# Designing a small helical binder for a Parabacteroides metal-binding protein

The surface covered by the binder was a patchwork of helices and loops, where charged side chains lay among aromatic and aliphatic ones. It belonged to a metal-binding protein from Parabacteroides, and the binder was a 69-residue miniprotein. All structures and outcomes here were computed predictions, and no binding was measured.

Target sequence: MIEYKSYDYTRTIPVDDYILRYRDERRFMAYCRECRRYGNSWSCPPFNDSEDYLSSFRNLLIVCTRITPVVLDVPDAVEAGQELMHRERSRLDKRLLALEEEYNGRAFYAGSCILCPWEECTRRSGKACRYPLRIRRSLEACGFDLGRTTSELFGIEMKWSENRNLPEYLLLVSGFLSDRETPIW

Starting binder: SRRERDRALSAEIQDMVFSGEFDEDRAEELIRQMSREAIEAFKEMAGHHPSLAANPFLHALLEQRLREM

Predicted structure:
């Protein structure tokens, strides 16, 4: 088991301000069309339903999670990094769903869907999602610029691998819509 | 065609990321076969796509190859 520390940095911002400053649907949809998940994952574009949760709530809680491995030079850094990301996604997704019940809000997961193996998403075969009550979209799937989000709102830059080691830290960005100005994370 | 080859190479790399079985040596082999233009486009797309941006090893390999070209 790889030892690490994690910390959740939070900021609440009015939804309209976040949309104005950080959303670029046209640019990001062009990127999404080149991704293998486009049309093959229920958590990724294109979206057929027109539910606009962004217009239903006043505030967005943004959660930037920094994952810092204790040791970077490990035998299988890729496997270690994927394990850390998956463990933190499981923790974050559970907490976000609990917030939905507490605040009557709507969560954005910190990345693509992990409920099913990549090869087994039912969108690939034209069938409904197996977990319609648990699946959520991510902020970036809705056209938000996460690089600018972490850099400008949190002062945290993304880090990359060097010499095939784990990076100094990994980042995950989650969101939670509500009418509460300061939901308790 | 070259464009079709570049897209097939990118697709194989993405499948490794999404399956959770990313192999750096294999990815590097595939990247070496890609055109510079395709690598630049892939890096830009990957940096803005959630599943690919979360893989710091892929970004490092793309950057390394661009520096060599």
């Amino acid at each position: 088991m790889i030892e690490y520390k994690s910390y959740d940095y939070t900021r609440t911002i009015p939804v309209d301000d976040y949309i104005l400053r950080y959303r670029d649907e046209r640019r990001f949809m062009a990127y999404c069309r080149e991704c293998r998940r486009y049309g093959n994952s229920w958590s990724c574009p294109p979206f057929n339903d027109s539910e606009d949760y962004l217009s239903s709530f006043r505030n967005l809680l943004i959660v930037c999670t920094r994952i810092t491995p204790v040791v970077l030079d490990v035998p299988d850094a890729v496997e270690a990094g994927q394990e850390l990301m998956h463990r933190e996604r499981s923790r974050l997704d559970k907490r976000l769903l609990a917030l939905e019940e507490e605040y009557n809000g709507r969560a954005f997961y910190a990345g693509s869907c992990i409920l099913c193996p990549w090869e087994e998403c039912t969108r690939r075969s034209g069938k409904a999602c197996r977990y319609p009550l648990r699946i959520r979209r991510s902020l970036e799937a809705c056209g938000f610029d996460l690089g600018r989000t972490t850099s400008e709102l949190f002062g945290i830059e993304m880090k990359w691998s060097e010499n095939r080691n784990l990076p100094e830290y990994l980042l995950l960005v989650s969101g939670f819509l509500s009418d509460r100005e300061t939901p308790i994370w | 065609s070259r464009r079709e080859r570049d897209r097939a190479l990118s697709a194989e790399i993405q499948d490794m990321v999404f399956s959770g079985e990313f192999d750096e040596d294999r990815a590097e082999e595939l990247i070496r076969q890609m055109s510079r233009e395709a690598i630049e486009a892939f890096k830009e797309m990957a940096g803005h796509h959630p599943s690919l941006a979360a893989n710091p090893f892929l970004h490092a390999l793309l950057e390394q190859r661009l520096r060599e070209m």

In the starting model, the binder's first helix lay against target residues E34 to R37 and W118. Its third helix met target Y31, and its fifth reached target V78 and W160. Each variant was built on the best design so far and compared with it.

## A11D

Binder A11, in the first helix, rested against target R36. With aspartate there, the complex was predicted to be more stable, and the change was kept. D11 still lay against R36, while the binder shifted and its R7 gained hydrogen bonds to the backbone of target R33 and C35. An acid beside an arginine is plausible chemistry, but no salt bridge appeared, so the cause remained uncertain.

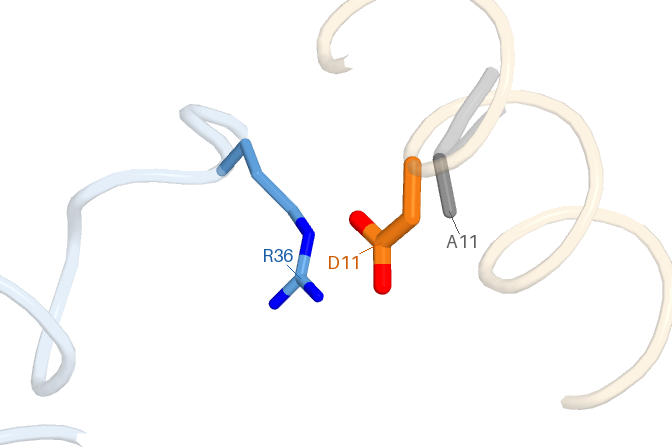
A11D beside target R36, with the old side chain gray, the new one orange and the target blue. Each close-up shows one of several predicted models, with close polar atoms joined by dashes; the text follows the consensus of the predictions, so the two can differ.

## Q64E

Binder Q64, in the fifth helix, had no lasting contact with the target. The sequence containing Q64E was predicted to bind about as tightly, and was set aside. The glutamate also stayed clear, which probably explained the indifference.

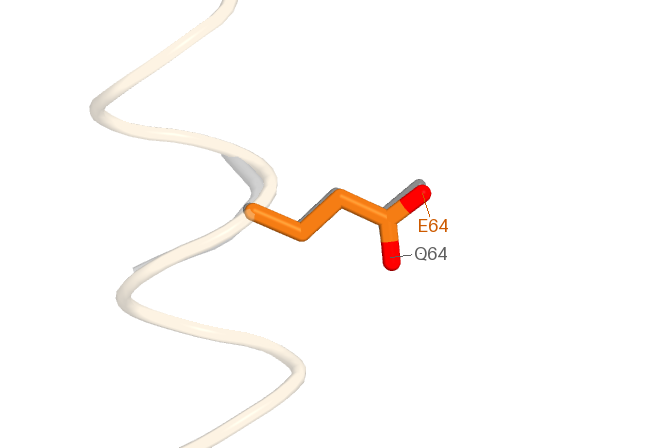
Q64E, with no target residue near enough to draw.

## D15Q

Binder D15, in the first helix, formed a salt bridge with target R36. D15Q was expected to lower affinity sharply, and was rejected. The binder shifted, and glutamine hydrogen-bonded to target W118 and E119 instead. These neutral bonds apparently could not replace the charge pair.

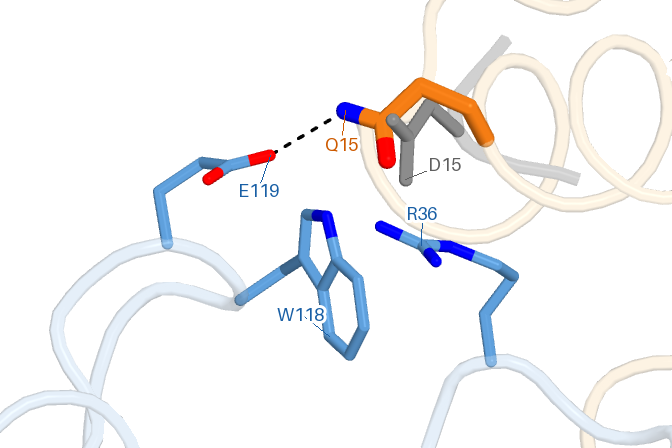
D15Q with target R36, W118 and E119.

## A41H and F57Q

Binder A41, in the third helix, grazed target E34, while F57, in the fifth, lay against target V78 and R164. Once both changes were in, predicted affinity was essentially unchanged, and neither was kept. H41 reached target Y31, and Q57 touched V78 but not R164. A gain may have offset a loss, though the effects could not be separated.

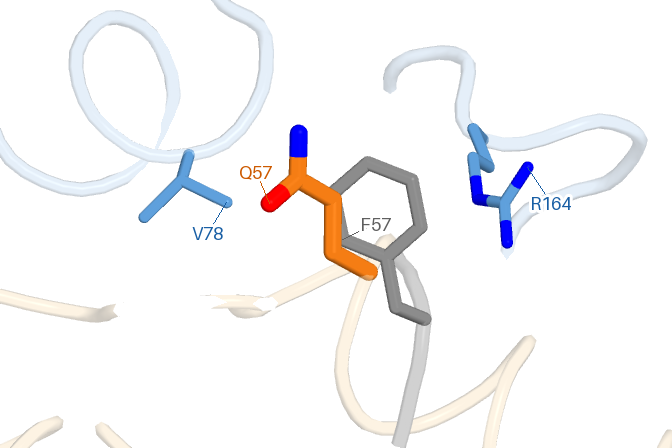
F57Q with target V78 and R164.

## D11V and H59Y

Binder D11 touched target R36, and H59, in the fifth helix, contacted target W160 and hydrogen-bonded to E162. With both replaced, the modelled complex was about as stable as before, so the pair was dropped. Valine stayed against R36 and tyrosine against W160, but the E162 bond vanished and the binder moved. An acid at position 11 thus seemed dispensable, at least alongside Y59.

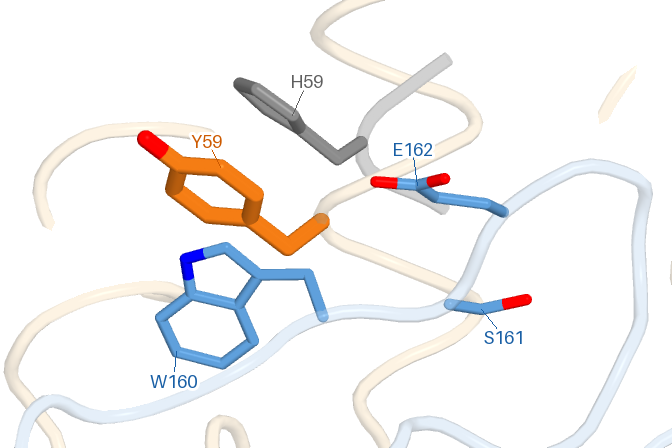
H59Y with target W160, S161 and E162.

## F57L

The ring of binder F57 sat against target V78 and R164. The sequence containing F57L was predicted to bind more tightly, and became the best design so far. Leucine retained both partners, while neighboring binder N55 and P56 gained contacts with target V78 and N165, respectively. A smaller side chain that remained hydrophobic may have let the preceding loop settle better.

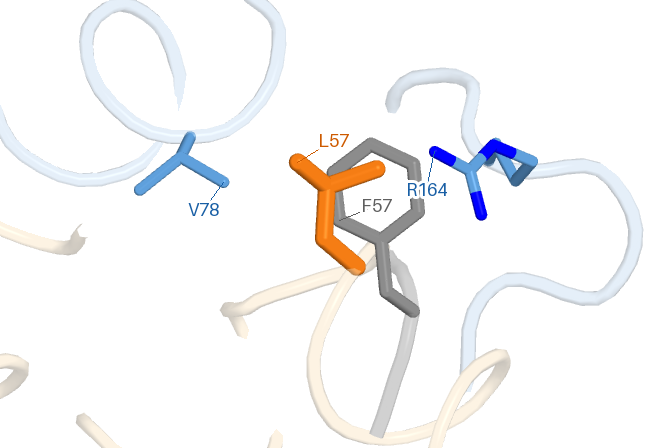
F57L with target V78 and R164.

## E44D

Binder E44, in the third helix, lay against target Y31 and hydrogen-bonded to it. E44D was expected to leave affinity intact, and was not adopted. Aspartate preserved both interactions, suggesting that either length of acid could reach.

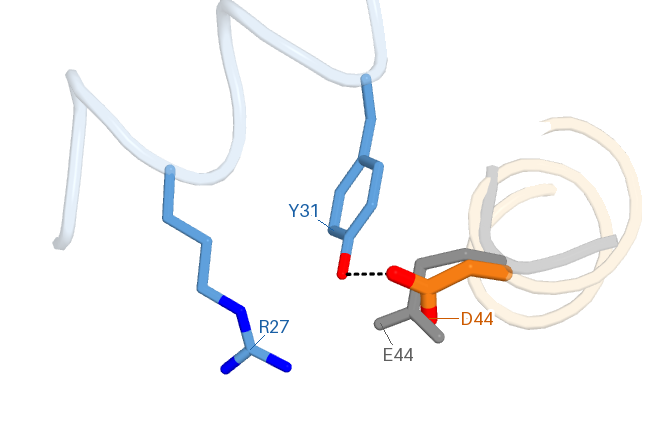
E44D with target R27 and Y31.

## A53M and L58F

Binder A53, in the fourth helix, only brushed target K159 and W160, and L58, in the fifth, made no regular contact. With both changes present, computed affinity stayed about level, and both were discarded. M53 spread across target M158, K159 and W160, and F58 also met W160. The added hydrophobic contact brought no evident benefit.

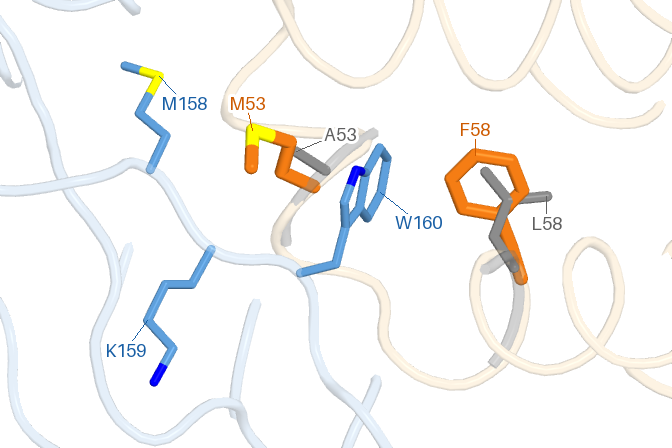
A53M and L58F with target M158, K159 and W160.

## D11L and E24D

Binder D11 lay against target R36, and E24, in the second helix, formed a salt bridge with target R164. The complex carrying both changes was predicted to be less stable, so they were rejected. Both interactions survived, but binder D15 lost a hydrogen bond to target W118, and binder P56 lost touch with R164. Either change could have disturbed these neighbors.

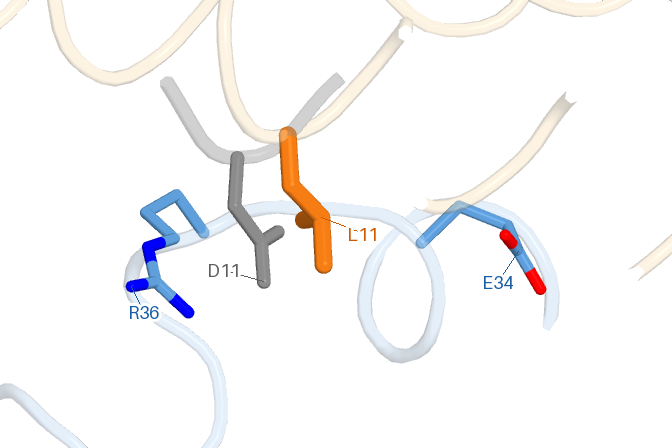
D11L with target E34 and R36.

## V17I

Binder V17, in the first helix, hydrogen-bonded through its backbone to target Q82. The V17I sequence bound with similar tightness in the prediction, and valine was retained. The bond persisted, presumably because it did not involve the binder's side chain.

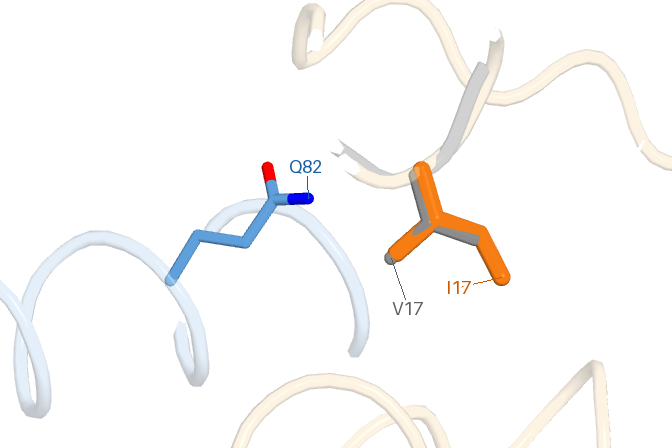
V17I with target Q82.

## M45S

Binder M45, in the third helix, covered target Y31, E34 and C35. M45S was expected to have little effect on affinity, and was not carried forward. Serine lost C35, but binder H49 gained contacts with target C32 and C35 and a hydrogen bond to the Y31 backbone, perhaps compensating.

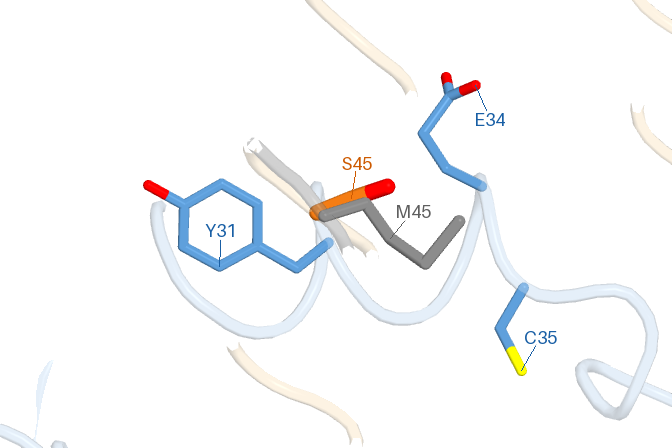
M45S with target Y31, E34 and C35.

## D11N and D15W

Binder D11 and D15 both touched target R36, with D15 supplying the salt bridge and a hydrogen bond to target W118. Once both were replaced, predicted affinity was far lower, and the variant was rejected. No reliable binding arrangement emerged, so new contacts could not be read. Losing the acid at position 15 was a likely contributor, as in D15Q, although tryptophan's bulk or D11N might also have mattered.

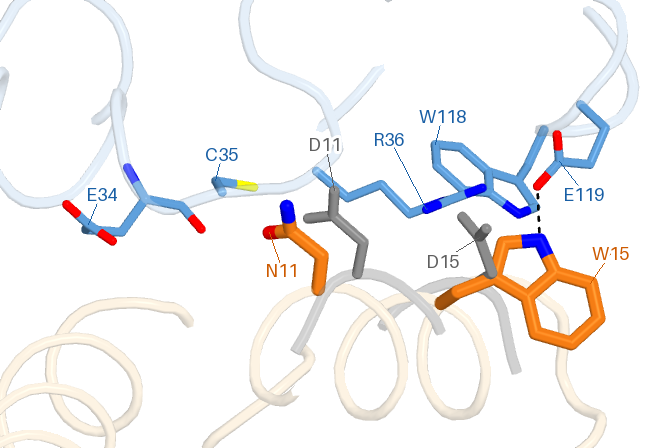
D11N and D15W with target E34, C35, R36, W118 and E119.

## Q14E

Binder Q14, in the first helix, lay against target C35 and R36 and hydrogen-bonded to the backbone of E34 and R36. With glutamate there, the modelled complex was much less stable, so glutamine stayed. Of these interactions, only the E34 bond disappeared. Glutamine's amide can donate a hydrogen bond to a backbone carbonyl, whereas a charged carboxylate cannot, which probably explained the penalty.

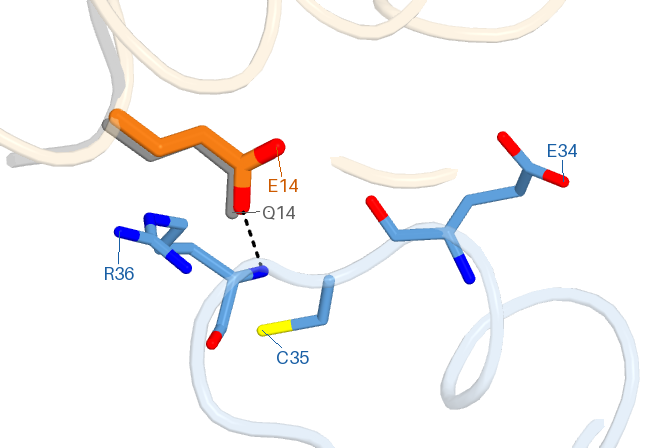
Q14E with target E34, C35 and R36.

## P56S

Binder P56, in the loop before the fifth helix, nestled against target A77, V78, S161, R164 and N165. The sequence containing P56S was predicted to bind about equally well, and was set aside. Serine gave up that packing for a hydrogen bond to the N165 backbone, apparently an even trade.

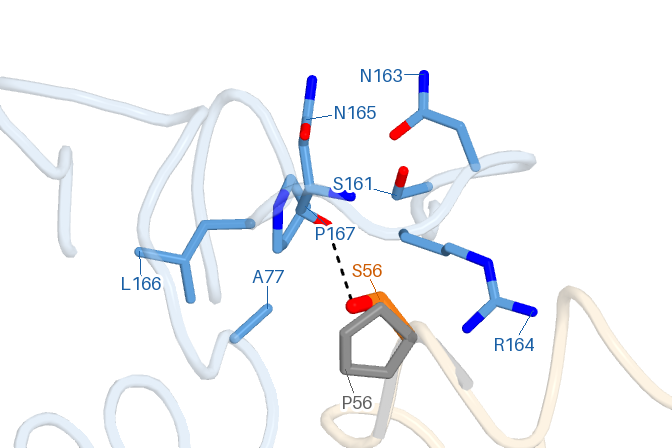
P56S with target A77, S161 and N163 to P167.

## S51E and H59R

Binder S51, in the fourth helix, had no persistent target contact, while H59 rested on target W160. Together, S51E and H59R were expected to raise affinity, and both were kept. E51 formed a salt bridge with target R37, while R59 lay along W160 and E162 and hydrogen-bonded to the W160 backbone. Both plausibly complemented the local charge, but neither was tested alone.

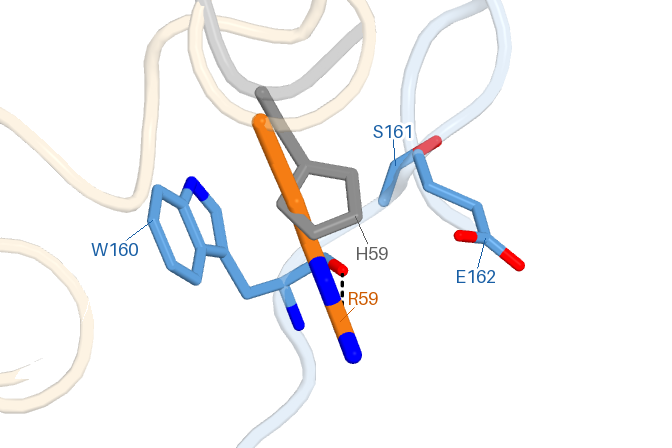
H59R with target W160, S161 and E162.

## What the predictions favor

The best design overall combined A11D, S51E, F57L and H59R, and was predicted to bind far better than the start.

Final binder: SRRERDRALSDEIQDMVFSGEFDEDRAEELIRQMSREAIEAFKEMAGHHPELAANPLLRALLEQRLREM

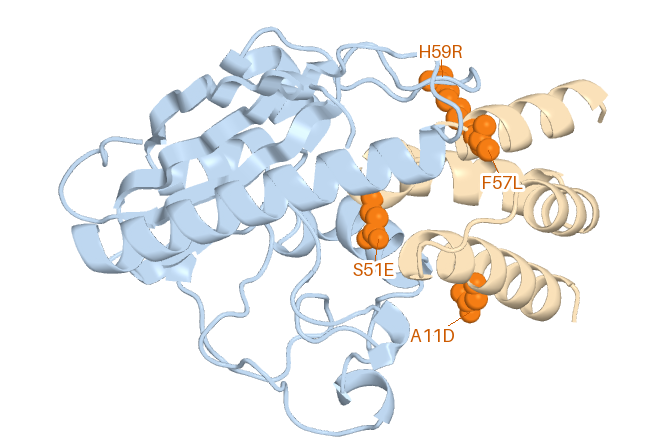
The final complex, with the target pale blue, the binder pale orange and the changed side chains as orange spheres.

The predictions depended most clearly on the binder's first helix. They favored a hydrogen-bond donor, glutamine, at position 14 against the target backbone, and an acid at position 15 paired with target R36. Aspartate was preferred to alanine at position 11. Binder F18 lay against target R36, R37 and W118 but was never varied.

Elsewhere, the models favored a compact hydrophobic leucine at binder position 57 against target V78. They also favored the combination of an acid at 51 facing target R37 and arginine at 59 beside target W160 and E162. Binder positions 17, 44, 45, 56 and 64 tolerated the changes tried, and extra bulk near target W160 from positions 53 and 58 added nothing. Above all, the predictions argued against removing the charge at binder position 15 or introducing a negative one at 14.